The target is Immunity protein 50 from Bizionia echini, possibly a single domain of it.

Target sequence: MILKGIRNQQIEFQILGYELPENYGPSYESNFLYLNLIIKSEFGNWQTDSCALSTTDVEKIIDWFYNLAQNTIITPQLCFKDKGISFEGIKKNARITNVRIYFHSECTPDNSETGKPYYVDLELNNLQLIEVSENFQTELNPFPSRGFEE

Starting binder sequence: HKYTQEELIDAFINAFWDMYYEMGDKEVYEKEAEFDGRRYLLILERQPGTDEAKAKVEDISAN

Computed backbone of the complex, before any changes:
């Protein structure tokens, strides 16, 4: 899927499969996903396949974008412990949300500078927030949570 | 100053965004606000097991 941001910023997000395709559970690692990210940012452009999320992490992203479109639900941040991607609603009113997607550690370019913030900025209305949520669900659909966990 | 309904909703959202960071670990956080000469009770309630909070507004001008 493609997330188009402001000022020609963009994220292409693809789930390539499970990191351990033969491991059906009941382990925590059974649901780790292998991702490909192509990022166009104001800090440079890069591609990485070292960024990882679980099936549950993507489900939280789906819910987060959907809930941002609900004016009665306050959810300014989505962070994952020990993961190189996070999400922030940096500004919101009833019609428009400014979303910032941060990249850290394994999700940054190979030549990344310590302490430099890598991010892209989106400006989305409520219908676009729901559309992003639905697009993440479409990406996740081939990769159900496996085994006992998640 | 006279707020449109849309401007009033925007003011509530901005206030709840700030309250989210102010509430810390509290389960429920309440704050009074005044817009257009009317008094409101803003209520932010953290949802169990999530980082989400539910926002409620009560007009308390008559209390």
């Amino acid at each position: 899927m493609i997330l188009k941001g402001i000022r020609n910023q963009q994220i292409e997000f693809q789930i390539l499969g499970y990191e351990l395709p033969e491991n059906y559970g009941p382990s925590y690692e059974s649901n780790f996903l292998y991702l490909n990210l192509i990022i166009k940012s104001e800090f440079g452009n890069w591609q990485t396949d070292s960024c990882a999320l679980s099936t549950t992490d993507v489900e939280k992203i789906i819910d987060w974008f959907y809930n941002l479109a609900q004016n009665t639900i306050i959810t300014p941040q989505l962070c994952f412990k020990d993961k190189g991607i996070s999400f922030e609603g940096i500004k919101k009113n009833a019609r428009i949300t400014n979303v910032r997607i941060y990249f850290h550690s394994e999700c940054t370019p190979d030549n990344s500078e310590t302490g430099k913030p890598y991010y892209v900025d989106l400006e989305l209305n409520n219908l676009q927030l729901i559309e992003v949520s639905e697009n993440f669900q479409t990406e996740l659909n081939p990769f159900p949570s496996r085994g006992f966990e998640e | 100053h006279k707020y449109t309904q849309e401007e009033l909703i925007d003011a509530f959202i901005n206030a709840f965004w700030d309250m989210y960071y102010e509430m810390g670990d509290k389960e429920v956080y309440e704050k009074e606000a005044e817009f257009d000469g009317r008094r409101y009770l803003l209520i932010l309630e953290r949802q169990p097991g999530t980082d989400e909070a539910k926002a409620k507004v009560e007009d308390i001008s008559a209390n």

All structures and binding effects described here are inferred by computation, and none has been measured.

The starting binder is the initial baseline, the design against which mutations are judged. The first mutation is W17T, in the binder's first helix, where the tryptophan lies against target residues I74, P76, G89 and K92. Predicted binding is greatly reduced. The model cannot place this binder with confidence, probably because a small threonine cannot span the gap between the target's I74–P76 loop and its G89–K92 strand.

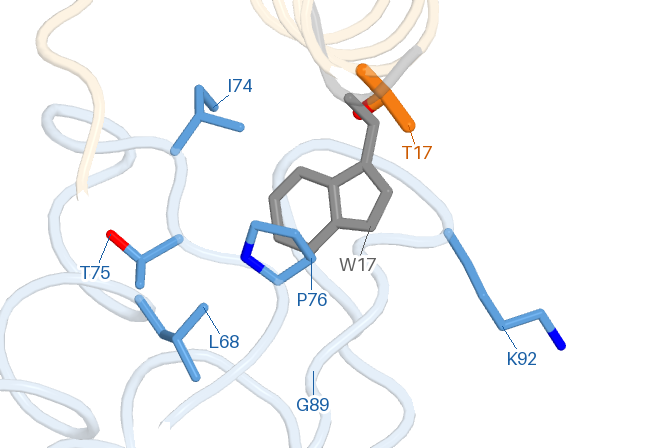
W17T near target I74, P76, G89 and K92, with the old side chain in gray, the new one in orange and target residues in blue. Dashes in these pictures mark polar contacts in a single prediction; the text goes by what most predictions agree on, which may be fewer bonds.

The next design is F16W/D51A/A53K/K54L. On the binder's helix, F16 rests on target I74. D51, in a loop, grazes I74; on the third strand, A53 pairs its backbone with I74 and K54 brushes target T72. Predicted binding is essentially unchanged, and the baseline stays. W16 still covers I74, K53 trades the backbone pairing for contact with target T75, and A51 and L54 make no lasting contact. The larger ring appears tolerable, though gains and losses could be cancelling.

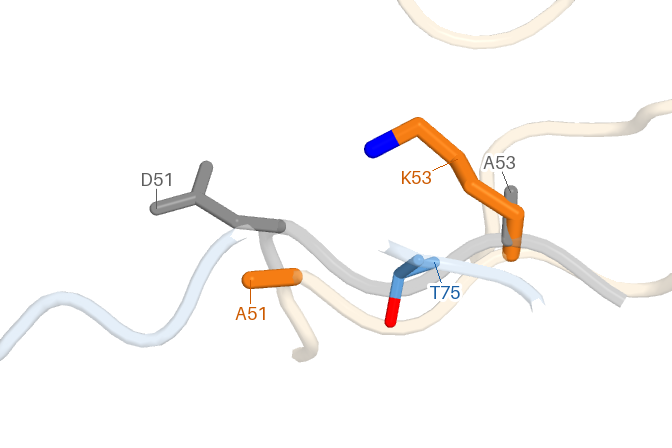
A53K and D51A with target T75, the old binder overlaid on the new pose.

I13W/Y20F changes two helix positions. I13 nestles against target N71, K92, N93 and A94, while Y20 lies on target I74 and P76. The pair is computed to be unfavorable and is dropped. No reliable pose emerges. Tryptophan may be too bulky for the space isoleucine fills, but the loss of the tyrosine hydroxyl cannot be excluded as a cause.

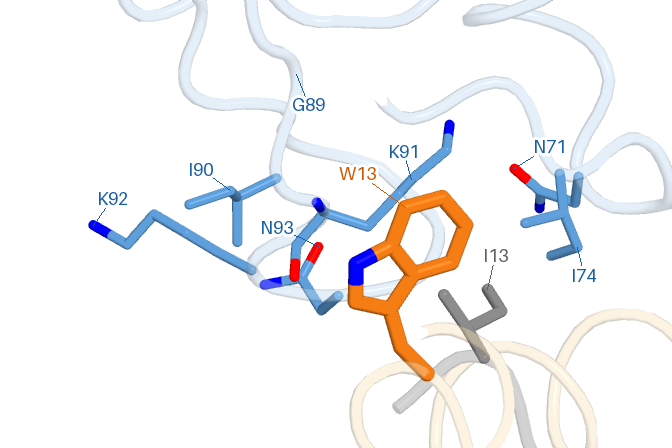
I13W among target N71, I74 and G89 through N93.

E52N shortens and neutralizes a binder loop residue that hydrogen-bonds to target N67 and touches I73. Predicted affinity holds about level, so the baseline is kept. N52 only skims target T75. Elsewhere, binder F16 moves from target I74 to I73, and binder A53 loses its backbone pairing. The glutamate's contacts seem dispensable, perhaps because this edge of the interface can rearrange.

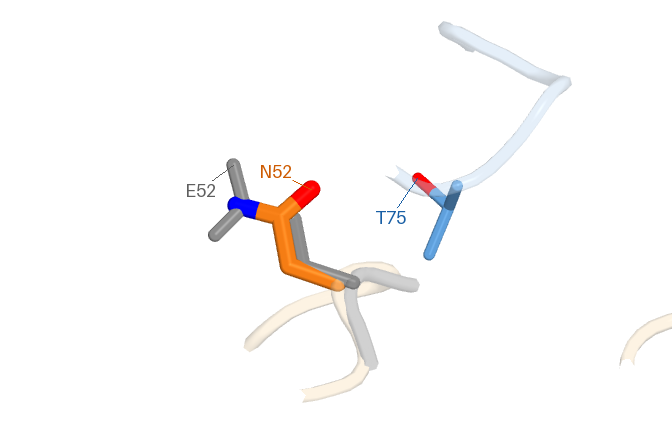
E52N with target T75, the old binder overlaid on the new pose.

I13Y/W17Q alters neighboring turns of the helix, where I13 meets target N71 and K92 through A94, and W17 bridges the target's loop and strand. By the model, this design is less likely to bind, and it is set aside. Its placement is uncertain. Losing the tryptophan could suffice to explain that, as with W17T, so little can be concluded about tyrosine at 13.

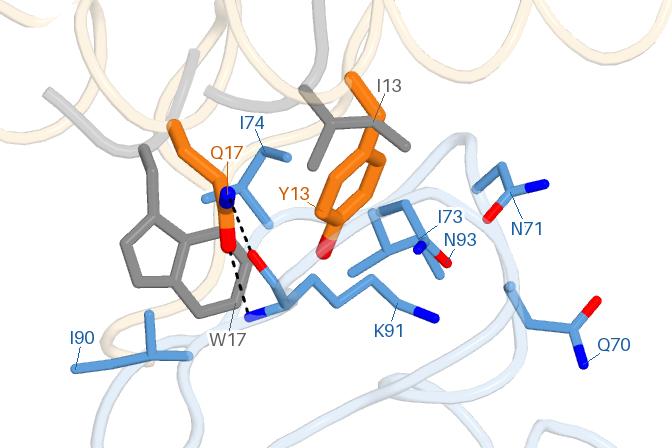
I13Y and W17Q with target N71, I73, I74, K91 and N93.

In D51N/A53R, the mutated residues are the loop aspartate that grazes target I74 and the strand alanine that pairs with its backbone. Predicted binding is improved, and this design becomes the baseline. The pose shifts, although N51 has no steady partner and R53 only brushes target T75. Along the helix, binder E6 gains target A94, I9 gains N71, and I13 gains I73 while leaving N93 and A94. The benefit may come from this reseating or from the more positive charge; the local contacts do not explain it.

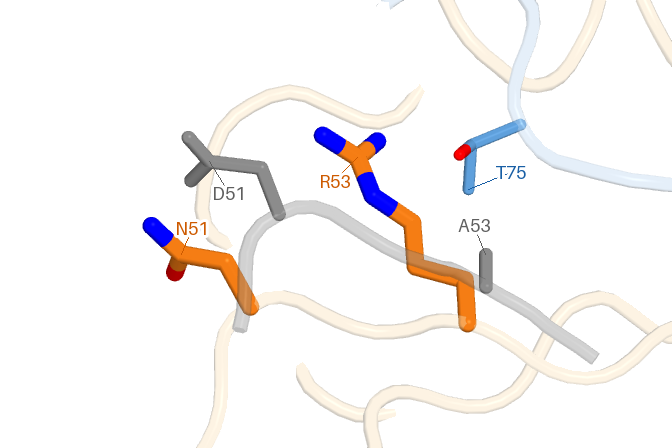
A53R and D51N with target T75, the old binder overlaid on the new pose.

F16L/Y21K replaces two aromatic residues of the helix. In the current baseline, F16 sits on target I73, and Y21 lies against target P76 while hydrogen-bonding to E88. Predicted affinity falls, and neither mutation is kept. The model finds no convincing pose. Lysine might in principle pair with E88, but it lacks a flat ring to lay against proline, and leucine offers less surface than phenylalanine. Either loss could matter.

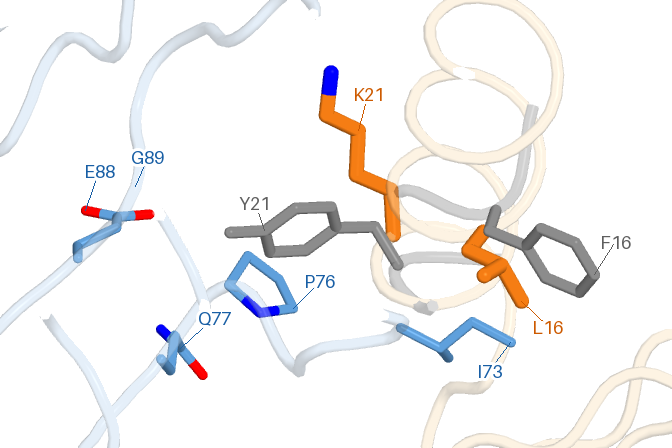
Y21K and F16L with target I73, P76, Q77, E88 and G89.

E6M/D10T/E52Q/R53A reaches both ends of the interface. Early in the helix, E6 touches target A94 and forms a salt bridge with R95, while D10 touches target N93 and hydrogen-bonds to the A94 backbone. At the other end, E52 has no steady partner and R53 brushes target T75. The combination is computed to be favorable and becomes the baseline.

M6 keeps the A94 contact without the salt bridge, and T10 retains the backbone hydrogen bond while also reaching target K92. Q52 and the backbone of A53 both hydrogen-bond to T75, and binder N14 gains a bond to the K92 backbone. The added polar contacts plausibly help, but no one mutation can take the credit.

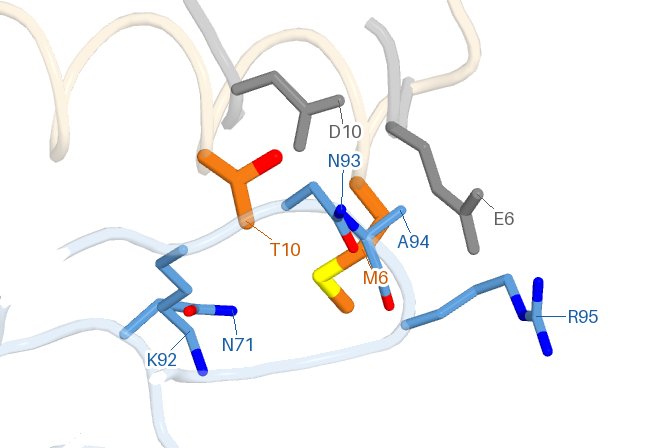
D10T and E6M with target N71 and K92 through R95.

Next comes N14E/Y20M, both in the helix. N14 touches target K92 and bonds to its backbone, and Y20 rests on target T75 and P76. Predicted affinity rises, and both mutations enter the baseline. The pose shifts again: E14 touches target N93, M20 lies across I73 and P76, binder I13 regains N93 and A94, and binder F16 returns to I73. Flexible methionine may suit this nonpolar patch, and glutamate may suit the nearby lysines, though no salt bridge appears. Their separate effects are unknown.

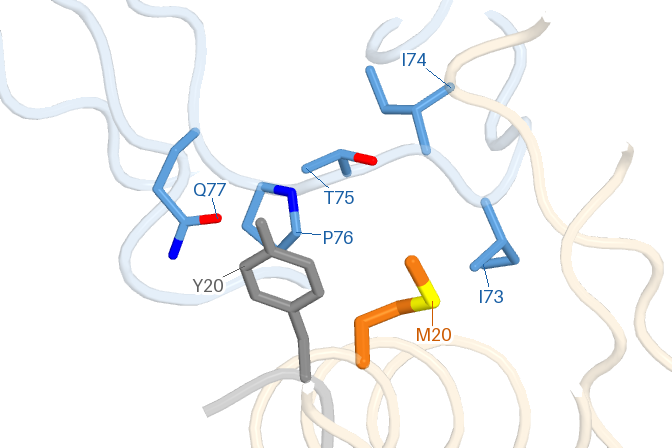
Y20M with target I73 through Q77.

F16E/Y21E puts acids in place of two helix rings. F16 covers target I73, while Y21 contacts target P76 and hydrogen-bonds to both E88 and the G89 backbone. The design is far less likely to bind, by the model, and is discarded. It yields no dependable pose. A likely reason is that charged groups now face nonpolar I73 and P76, and E21 may also repel the target's E88.

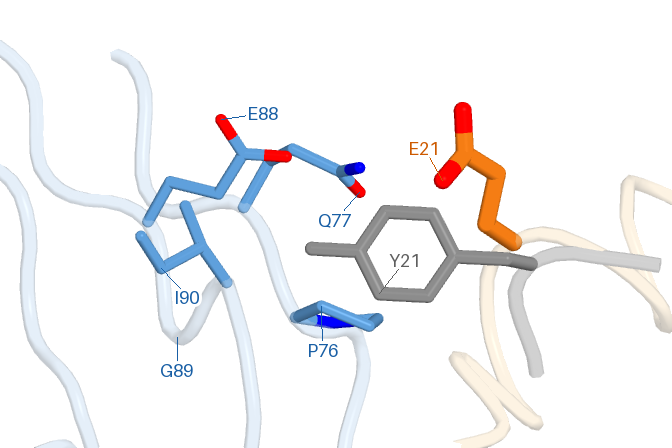
Y21E with target P76, Q77, E88, G89 and I90, the variant overlaid on the baseline pose.

I13L/W17D/A53V/A55Y involves both the helix and the third strand. I13 contacts target N71, I73 and K92 through A94. W17 is surrounded by target L68, I74, P76, G89, K91 and K92, and hydrogen-bonds to the G89 backbone. A53 now pairs its backbone with target I73, which A55 lightly touches. Predicted binding is sharply reduced, and the baseline stands. No pose can be trusted. Putting a short acid in the tryptophan's largely nonpolar site is probably damaging enough to mask the other mutations.

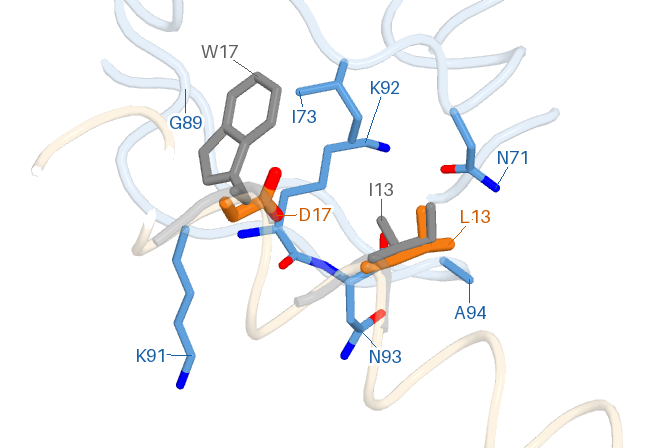
W17D and I13L with target N71, I73, G89 and K91 through A94, the variant overlaid on the baseline pose.

A53V alone adds two methyl groups to the strand residue that pairs with the backbone of target I73. It is computed to be strongly unfavorable and is not kept. V53 preserves the pairing and even adds side-chain contact with I73, but binder I13 loses target K92 and N93, and binder T10 loses N93. The branched side chain may lever the helix away. Lysine and arginine were accommodated here in earlier poses that lacked the pairing, so size alone is unlikely to be the explanation.

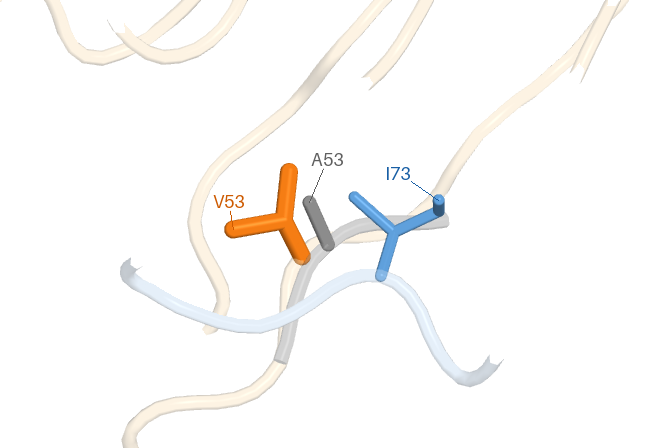
A53V with target I73.

M20Y/A53L restores the original tyrosine to the helix and places leucine on the strand. M20 lies on target I73 and P76, and A53 is backbone-paired with I73. Predicted affinity falls steeply, so both residues stay as they are. The model offers no firm placement. Since tyrosine served in earlier baselines and valine at 53 is costly alone, crowding by leucine is a reasonable suspect, though the shifted pose may also suit tyrosine less well.

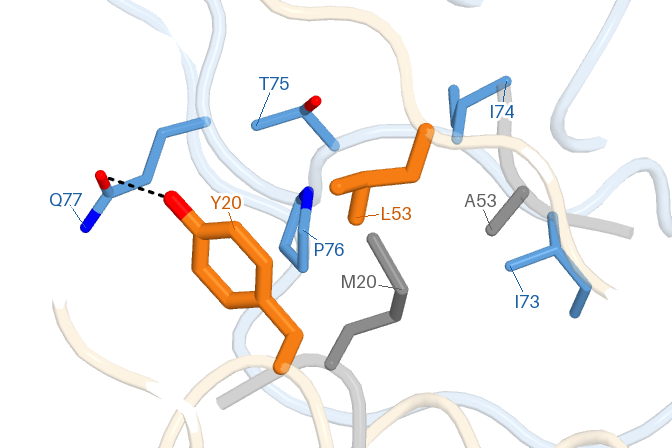
M20Y and A53L with target I73 through Q77.

Q52V exchanges a polar loop residue that touches target T72 for a nonpolar one. Predicted binding is about the same, and the baseline retains glutamine. V52 touches T72 too. Together with E52N, this suggests that the position places few demands on its side chain.

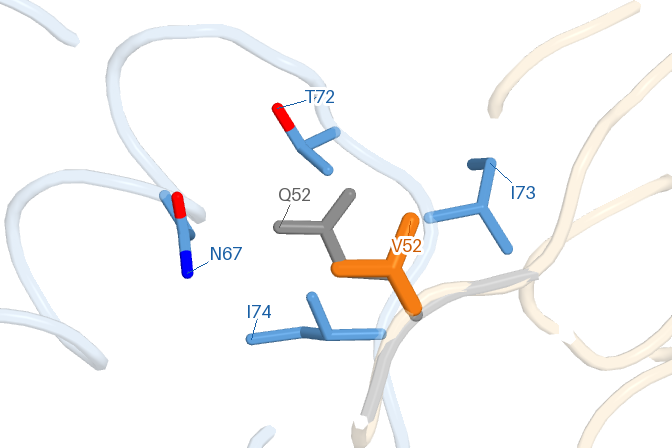
Q52V with target N67, T72, I73 and I74.

F16Y/L44I makes two conservative changes around target I73, which F16 covers from the helix and L44 grazes from the binder's second strand. Predicted binding is reduced, and the pair is dropped. Both new residues keep those contacts, while binder T10 loses target N93. The contacts say little about why; a hydroxyl in a nonpolar setting or altered packing within the binder could be responsible.

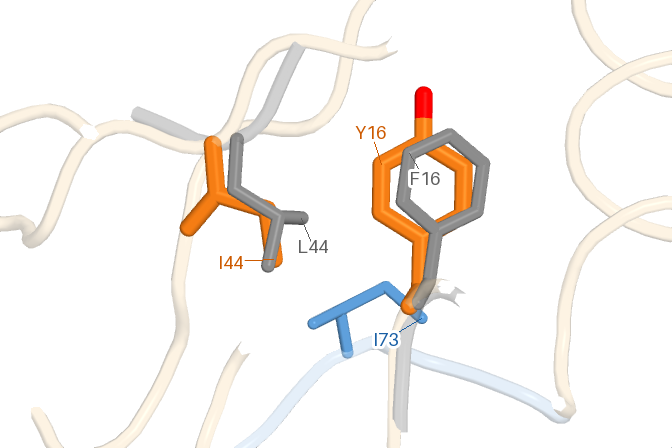
F16Y and L44I with target I73.

W17Y substitutes another aromatic for the helix tryptophan, which fits among target L68, I74, P76, G89, K91 and K92 and bonds to the G89 backbone. By the model, binding becomes much less likely, and tryptophan stays. The variant cannot be confidently positioned. Aromatic character is apparently not enough: the site seems to need the broad indole ring, and perhaps its NH donor.

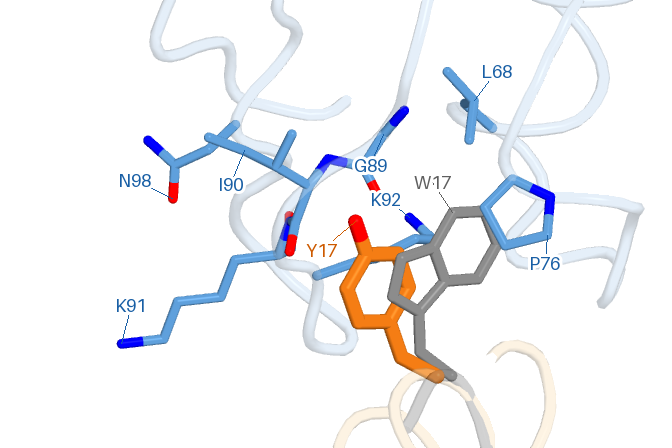
W17Y with target L68, P76, G89 through K92 and N98, the variant overlaid on the baseline pose.

L44V/R46L changes the second strand, where L44 grazes target I73 and R46 grazes T75. The pair is computed to be highly unfavorable, leaving the baseline in place. No credible pose results. Such light contacts do not account for the loss, so these residues may instead support the binder's own structure.

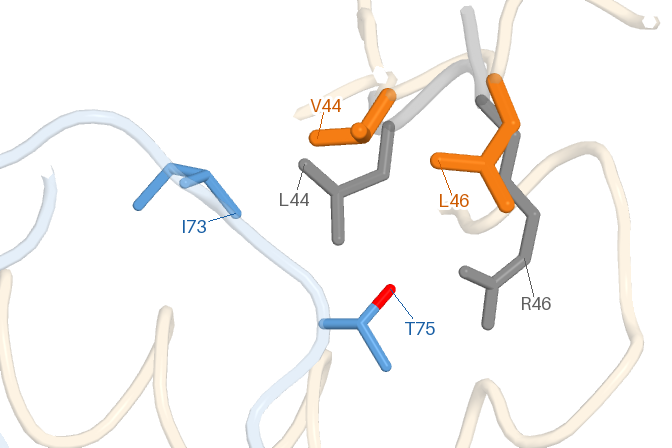
L44V and R46L with target I73 and T75, the variant overlaid on the baseline pose.

T10D returns the original aspartate to a helix position where threonine now touches only target N93. Predicted binding is improved, and the mutation joins the baseline. D10 keeps N93, hydrogen-bonds to the target's A94 backbone and forms a salt bridge with R95, which probably explains the gain. Although D10T arrived in a favorable group, this isolated reversal shows that the model prefers aspartate in the present setting.

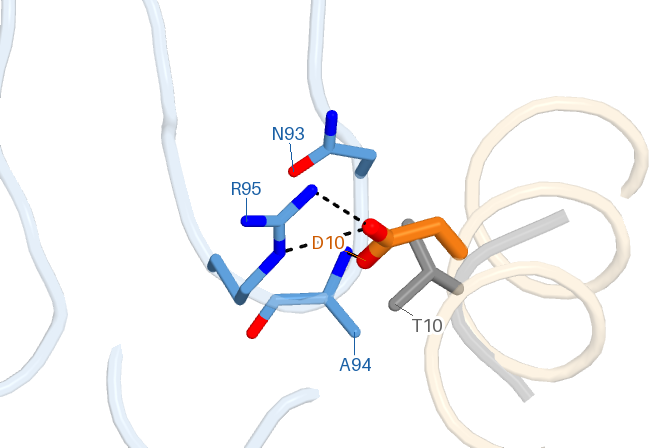
T10D with target N93, A94 and R95.

This design is the best overall. It differs from the start by E6M/N14E/Y20M/D51N/E52Q, has a confidently modelled interface, and is predicted to bind far better.

Final binder sequence: HKYTQMELIDAFIEAFWDMMYEMGDKEVYEKEAEFDGRRYLLILERQPGTNQAKAKVEDISAN

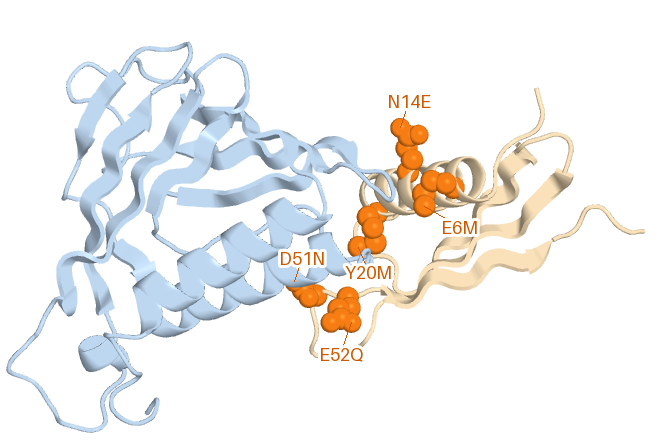
The whole final complex, with the target in pale blue, the binder in pale orange and side chains that differ from the start as orange spheres.

For this target, the predictions favor a helix anchored by tryptophan at binder position 17, between the target's I74–P76 loop and G89–K92 strand. They also favor aspartate at 10, facing target R95 and the A94 backbone. Around these, the best model has I13 against target K92 through A94, F16 and M20 covering target I73, and Y21 lying on target P76 while bonding to E88 and G89. The case for these nonpolar and aromatic residues is less direct, because each was changed only in combination.

Beside the helix, the predictions favor alanine at binder position 53, with its backbone paired to target I73, and binder N51 adds backbone hydrogen bonds to target T75. Position 52 accepts polar or nonpolar side chains. The clearest things to avoid are replacing W17, even with tyrosine, and putting valine at 53 in this pose. Evidence from combined mutations also argues against large rings at 13, charged residues at 16 and 21, and disturbing L44 and R46, however little they touch the target.